The target is the translationally-controlled tumor protein homolog.

Target sequence: MLLYTDIITGDEMVSDAYPIQIVDDVIMEVDCQLVTKGATQVDIGANPSAEGGDDEGVEESGGEQVNNVVDSFRLQSTSFDKKSYLTYIKGYLKQIKAELAKSNPERIPAFEAGAQKFVKKVVGDFKNYDFYTGESMNPDGMIALLNFREDGVTPYFSLFKDGLKAVKL

Starting binder: SDDDVDARIDAFRAAVAEIDADSEYLRRFRPAARYRLRRLKRANYSNPEEKLQVLRRFLNRFKKLLEARGAEKFNFDPFDEVISLQ

Structure prediction before any mutation:
């Protein structure tokens, strides 16, 4: 199992226990699932009675729906407006580029091209993104961005691949 | 007003809970839609009209998703009323 940690903060961000794909050579997209936290779930097929209907076991209005990746890695919700995000991301990309200049300078042109494309995508759909820090809530660290897939039901995170360090467990 | 938009969001969250979840997609759709509407209600917007525009886009997208997944029997009239505002 690979654990991905933020190279700036050391925070645990995601792992390959979740479906991962790489987009535009710079973005790791991680599919999530909405789950019920702290509630005992009844198997829908095992409880057919009207009093124990599957809607109450799965949808229960009292049960809180949480993102499984957020819960597993203790990601912390934060907020941005468009201006504050653009200010943040310029500083963040500068930090990652500085690290690449030391470790793999040939990577920089691809990183810049993919990052520009990603930032343009985020700005164009800004209201649909949620923003998360790692557990430490360090303002200089990576911000994981949450949106929904085109199916309307699958949450996914976008993280900069070049800002993550893989740790084999 | 902001209270009027929030009341509409609450009404739609309740209406989504009543969708028949007789497919795997619809079983996932109800909690996802209710979560996203709650997020919209809690989000900060510069004014109620901006929030209403985001709600209209959400409802239009929800309607399209439900239509594509075979929920044609669902009553979309309340959705259409909000979608057609402004």
């Amino acid at each position: 199992m690979l654990l991905y940690t933020d190279i700036i903060t050391g925070d645990e961000m995601v792992s390959d226990a979740y479906p991962i794909q790489i987009v535009d050579d710079v973005i790791m997209e991680v599919d999530c699932q909405l789950v019920t936290k702290g509630a005992t779930q009844v198997d829908i097929g095992a409880n057919p009675s009207a009093e124990g209907g599957d809607d109450e076991g799965v949808e229960e209005s009292g049960g809180e729906q949480v993102n499984n990746v957020v819960d597993s890695f203790r990601l912390q919700s934060t907020s941005f407006d468009k201006k504050s995000y653009l200010t943040y991301i310029k500083g963040y990309l500068k930090q990652i580029k500085a690290e690449l200049a030391k470790s793999n300078p040939e990577r920089i042109p691809a990183f810049e091209a993919g990052a520009q494309k990603f930032v343009k995508k985020v700005v164009g759909d800004f209201k649909n993104y949620d923003f998360y820090t790692g557990e430490s809530m360090n303002p200089d660290g990576m911000i994981a961005l949450l949106n929904f897939r085109e199916d309307g039901v699958t949450p996914y995170f976008s993280l900069f691949k070049d800002g993550l360090k893989a740790v084999k467990l | 007003s902001d209270d009027d938009v929030d009341a509409r969001i609450d009404a739609f969250r309740a209406a989504v809970a009543e969708i028949d979840a007789d497919s795997e997609y619809l079983r996932r759709f109800r909690p996802a839609a209710r979560y996203r509407l709650r997020r919209l209600k809690r989000a900060n917007y510069s004014n109620p009209e901006e929030k209403l525009q985001v709600l209209r886009r959400f409802l239009n997208r929800f309607k399209k998703l439900l239509e594509a997944r075979g929920a044609e029997k669902f009553n979309f009239d309340p959705f259409d009323e909000v979608i057609s505002l402004q």

Every structure and effect described here is computed, not measured.

## Variant 1: A32L/L65V

When it comes to A32L/L65V, predicted binding gets worse. In the parent (the best design so far), A32 on helix 2 rests against target V153, while L65 on helix 3 only grazes the target's E150–G152 loop. The variant has no reliable pose. Leucine may be too large for the alanine's space, but valine's poorer fit in helices could also matter.

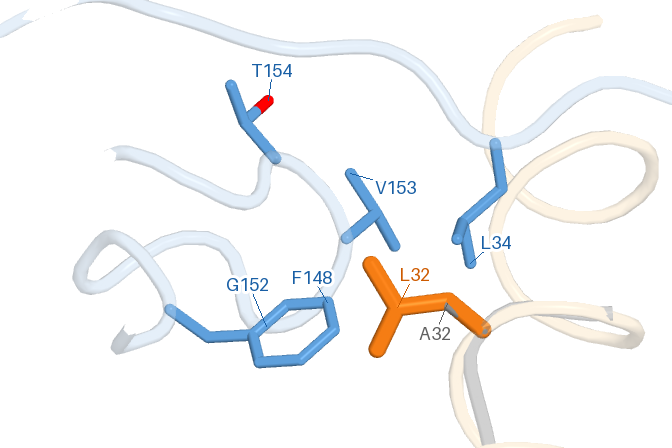
A32L overlaid on the parent's pose, with the old side chain gray, the new one orange, and target residues, including F148 and V153, blue. In every panel, a dashed line is a polar contact in that particular model; the text goes by what most predictions agree on, which may be fewer bonds.

## Variant 2: Y25F/P31H

Following Y25F/P31H, the complex is predicted to be less stable. On the parent's helix 2, Y25 packs against target V153 and hydrogen-bonds to the backbone of target D151, and P31 lies against target Q65. Phenylalanine lacks the hydroxyl for that bond, but the variant cannot be placed with confidence, and either replacement could be responsible.

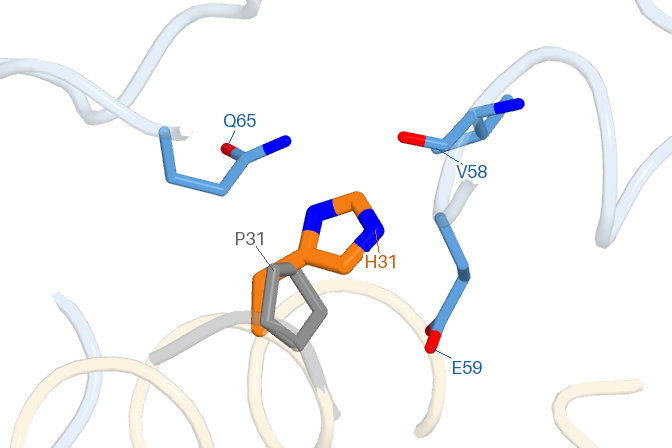
P31H overlaid on the parent's pose, near target V58, E59 and Q65.

## Variant 3: R39I/R57N

The predicted binding verdict for R39I/R57N is an improvement. On helix 2, position 39 gives up its salt bridge with target D130 but still packs against it. On helix 3, R57 had no lasting contact, whereas N57 packs on target K127 and hydrogen-bonds to target N128. A neutral amide plausibly sits beside lysine more comfortably than arginine does.

The pose also shifts, adding hydrogen bonds from binder R38 to the target's Q65 backbone, from the binder's N44 backbone to target S79, and from binder R61 to target N128. Neither replacement can take sole credit, and both enter the new parent.

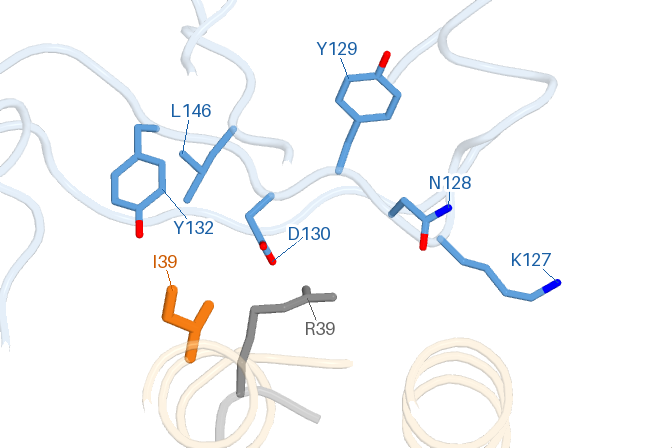
R39I beside target K127, N128, D130 and Y132.

## Variant 4: N44Y

With N44Y, the binder's modelled hold loosens sharply, and no dependable pose emerges. N44 lies in the loop between helices 2 and 3 and bonds to target S79 through its backbone. Tyrosine has the same backbone atoms, so the cause may be indirect: asparagine tolerates turn conformations that most residues resist.

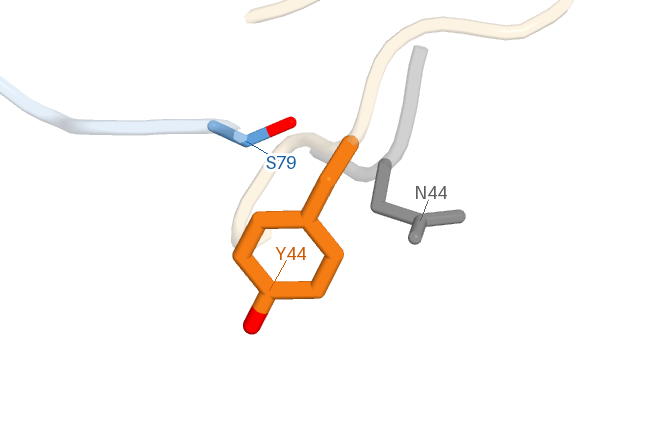
N44Y overlaid on the parent's pose, beside target S79.

## Variant 5: R13K/R42K

For R13K/R42K, we'd expect weaker binding than the parent's. R13 on helix 1 and R42 on helix 2 only brush target E56 and D54, respectively. Lysine preserves both charges, yet the variant's placement is uncertain. Such faint contacts do not explain the loss.

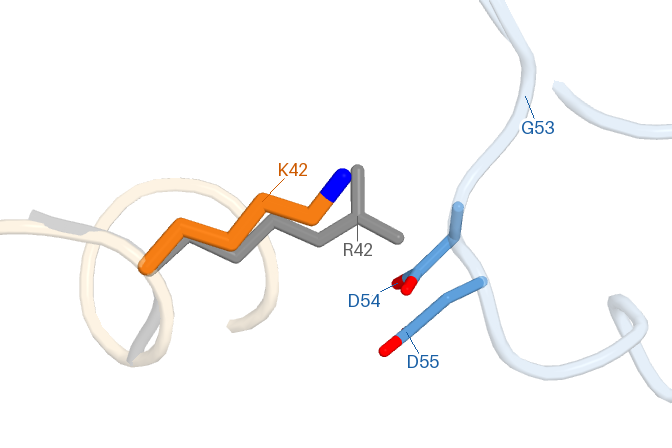
R42K near target G53, D54 and D55.

## Variant 6: F58R

When it comes to F58R, predicted binding gets better. F58 on helix 3 had no persistent target contact. R58 hydrogen-bonds to the backbones of target K127 and Y129 and forms a salt bridge with target D130. Arginine seems well suited here because its positive tip can serve several oxygen atoms at once.

Binder R42 also gains a salt bridge with target E64, and binder E50 meets target D81, while the F29 contact with target V153 and the R61 bond to target N128 lapse. F58R is carried forward.

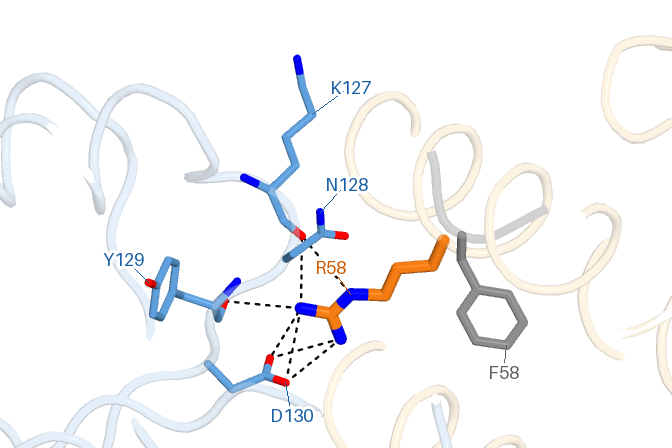
F58R beside target K127, N128, Y129 and D130.

## Variant 7: R34Q/I39R

Following R34Q/I39R, the modelled complex is less stable. On helix 2, R34 loses its salt bridge and packing with target E59. The restored R39 pairs with target D130 and hydrogen-bonds to target S77 and Y132, but binder R58 loses its bond to the target's Y129 backbone, and binder R36 its bond to the target's N128 backbone. Two arginines may compete around D130, although the lost E59 pairing could equally explain the result.

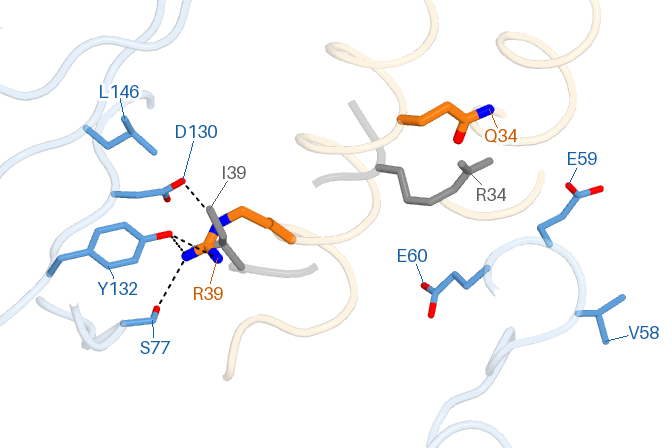
I39R and R34Q with target E59, S77, D130 and Y132.

## Variant 8: D22M

For D22M, the predicted binding verdict is much worse, with no trustworthy pose. D22 sits in the loop before helix 2 and has no regular contact with the target, so contacts offer no explanation. Aspartate may help shape this loop.

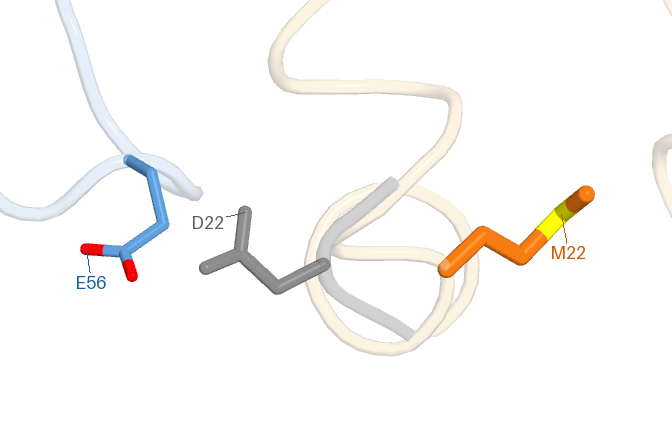
D22M overlaid on the parent's pose, near target E56.

## Variant 9: P31E

With P31E, the predicted hold on the target tightens. Both residues pack against target Q65, and the new bonds appear elsewhere, from binder R61 to the backbones of target F148 and R149. Removing a proline may let helix 2 settle more regularly. Histidine also removed it in variant 2, but Y25F could have masked any benefit. P31E joins the parent.

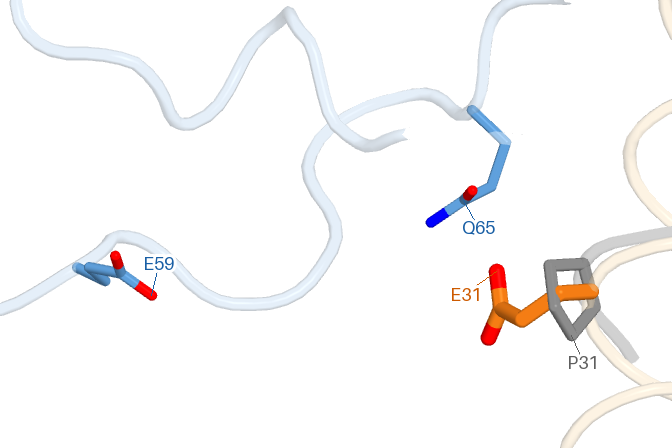
P31E beside target E59 and Q65.

## Variant 10: R28P/E50Y

For R28P/E50Y, we'd expect far weaker binding than the parent's. On helix 3, Y50 packs on target D81 and K127, where E50 only skimmed D81. On helix 2, P28 still touches target V153 but lacks arginine's hydrogen bond to target T154. Nearby, binder Y25 loses its contacts with both target D151 and V153. Proline may distort this stretch of helix, though its effect is not isolated.

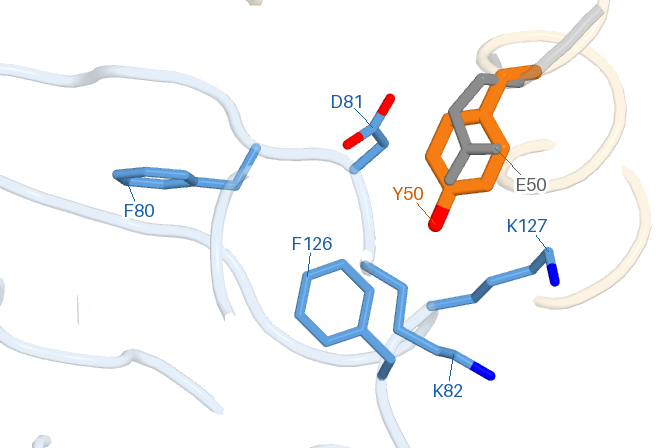
E50Y near target F80, D81 and K127.

## Variant 11: S46L

When it comes to S46L, predicted binding gets much worse, and the pose is unresolved. S46, in the loop before helix 3, has no stable target contact to lose. Serine often caps the start of a helix, a job leucine cannot do, so the cost may lie in the binder's own structure.

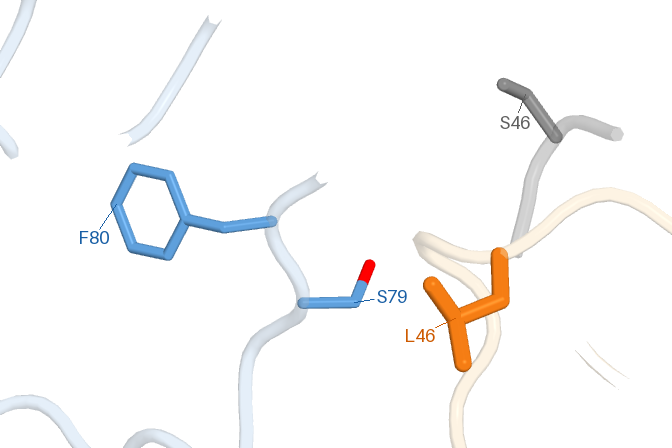
S46L overlaid on the parent's pose, near target S79 and F80.

## Variant 12: R36Q/R69N

Following R36Q/R69N, the complex is predicted to be more stable. Q36 on helix 2 keeps arginine's packing on target F148 but drops its bond to the target's N128 backbone. Position 69 on helix 3 stays out of steady contact. Binder R61 gains packing on target N128 and loses its bond to the target's R149 backbone, while binder L65 leaves target G152.

These exchanges do not clearly explain the gain, though shedding two positive charges may ease repulsion within an arginine-rich binder. Both replacements are kept.

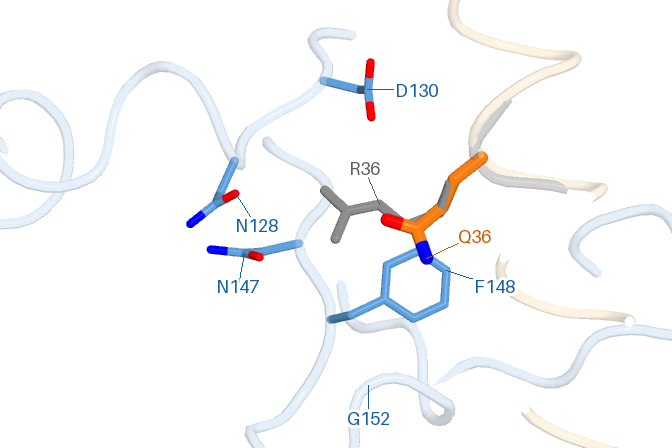
R36Q among target N128, D130 and F148.

## Variant 13: Y35V/I39H

The predicted binding verdict for Y35V/I39H is a steep decline. Y35, in the middle of helix 2, spans target L34, V66, N67 and F148, whereas V35 reaches only target L34 and Q65. H39 keeps the packing on target D130 and adds hydrogen bonds to target S77 and Y132, but binder R42 loses its salt bridge with target E64. Valine is probably too small to cover this largely hydrophobic patch, although histidine may share the blame.

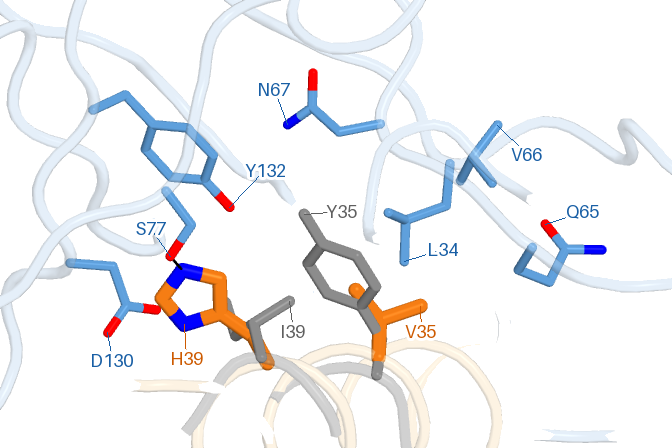
Y35V and I39H with target L34, V66, N67, S77, D130 and Y132.

## Variant 14: R28Q

With R28Q, the modelled hold is essentially unchanged. Both side chains pack on target V153, suggesting that this helix 2 position needs no positive charge. The parent keeps R28.

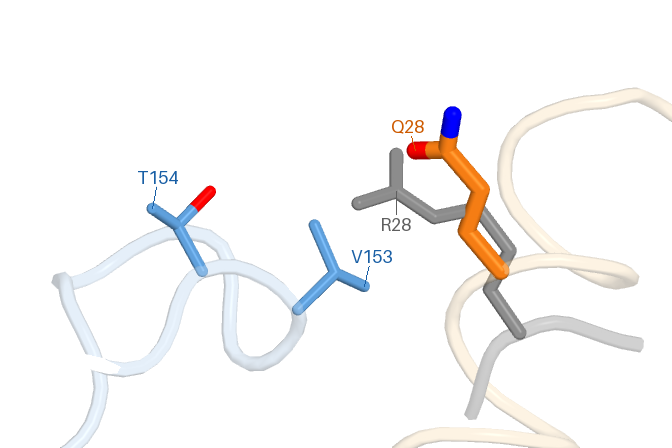
R28Q beside target V153 and T154.

## Variant 15: R42Y

For R42Y, we'd expect much weaker binding than the parent's. The salt bridge to target E64 disappears, and tyrosine finds no lasting partner. The pose shifts, and binder R58 loses its bonds to the backbones of target K127 and Y129. R42 thus seems to anchor the end of helix 2. Charge alone may not suffice, since lysine also fared worse, albeit alongside R13K and before this bridge formed.

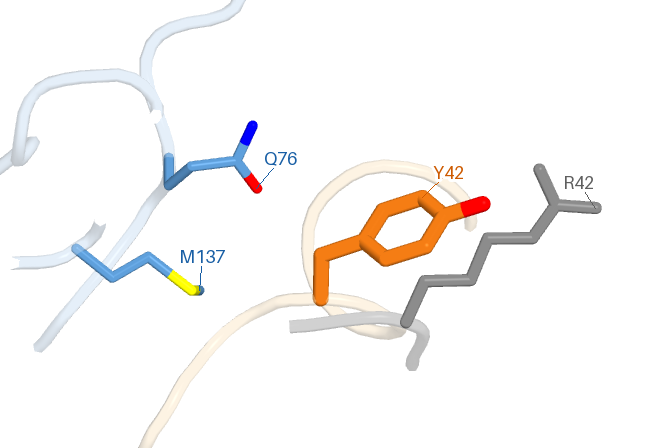
R42Y with the parent overlaid on the new pose, near target Q76 and M137.

## Variant 16: Y25F/R27N

When it comes to Y25F/R27N, predicted binding gets worse. F25 still packs on target V153 but cannot bond to the target's D151 backbone, and the bridge from binder R42 to target E64 is lost too. Position 27, also on helix 2, has no consistent contact in either form. Both variants containing Y25F fall behind, which suggests the hydroxyl matters, though neither tests it alone.

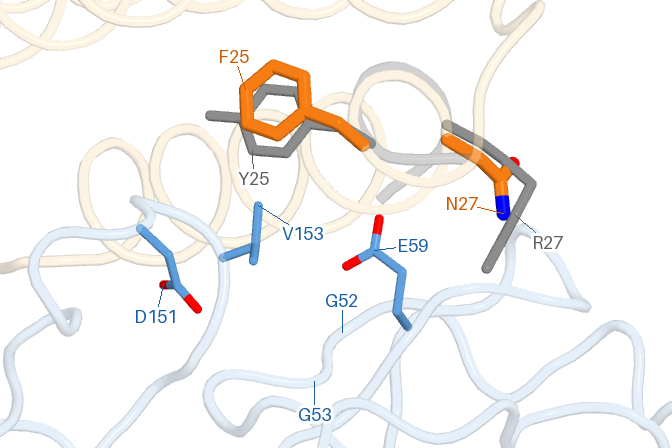
Y25F and R27N with target E59, D151 and V153.

## Variant 17: D22R/R28Q

Following D22R/R28Q, the complex is predicted to be far less stable. Q28 retains the packing on target V153, and loop position 22 still makes no steady contact. Because R28Q alone made little difference to this same parent, D22R is the likely cause. Together with D22M, this suggests a structural role for the aspartate that target contacts do not reveal.

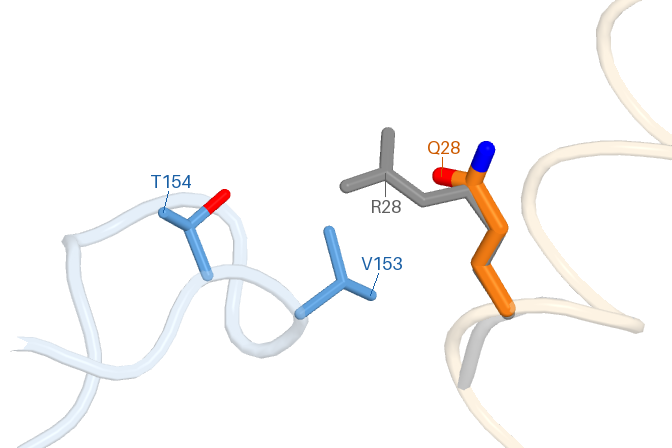
R28Q next to target V153 and T154.

## The final design

The best design is variant 12, which carries P31E/R36Q/R39I/R57N/F58R/R69N. It has a confidently modelled interface and is predicted to bind far better than the starting binder.

Final binder: SDDDVDARIDAFRAAVAEIDADSEYLRRFREAARYQLRILKRANYSNPEEKLQVLRNRLNRFKKLLEANGAEKFNFDPFDEVISLQ

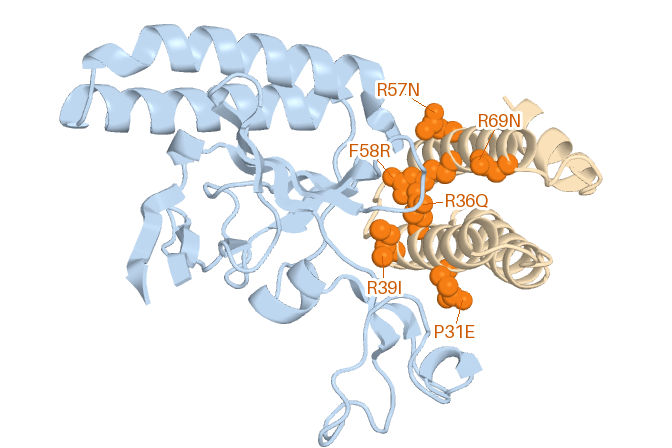
The final complex, with the target pale blue, the binder pale orange and side chains that differ from the start as orange spheres.

## What this target wants

Along binder helix 2, the predictions favor a large aromatic at 35 over target L34, V66, N67 and F148, with Q36 also against F148. Binder Y25, R28, F29 and a small A32 gather around target V153, with tyrosine's hydroxyl reaching the target's D151 backbone. Glutamine serves about as well at 28, and glutamate beats proline at 31. Arginines at 38 and 42 pair with target E64.

On helix 3, they favor arginine at 58 for target D130 and the neighboring backbone, asparagine at 57 for target K127 and N128, and R61 for target N147 and the F148 backbone. Isoleucine at 39 accompanies this arrangement. Arginine and histidine there add hydrogen bonds, but appear only in paired replacements that fare worse.

The predictions argue against replacing binder loop residues D22, N44 and S46, even though they make few or no target contacts, and against tyrosine at 42. More tentatively, they disfavor proline at 28, shrinking Y35 and removing the Y25 hydroxyl.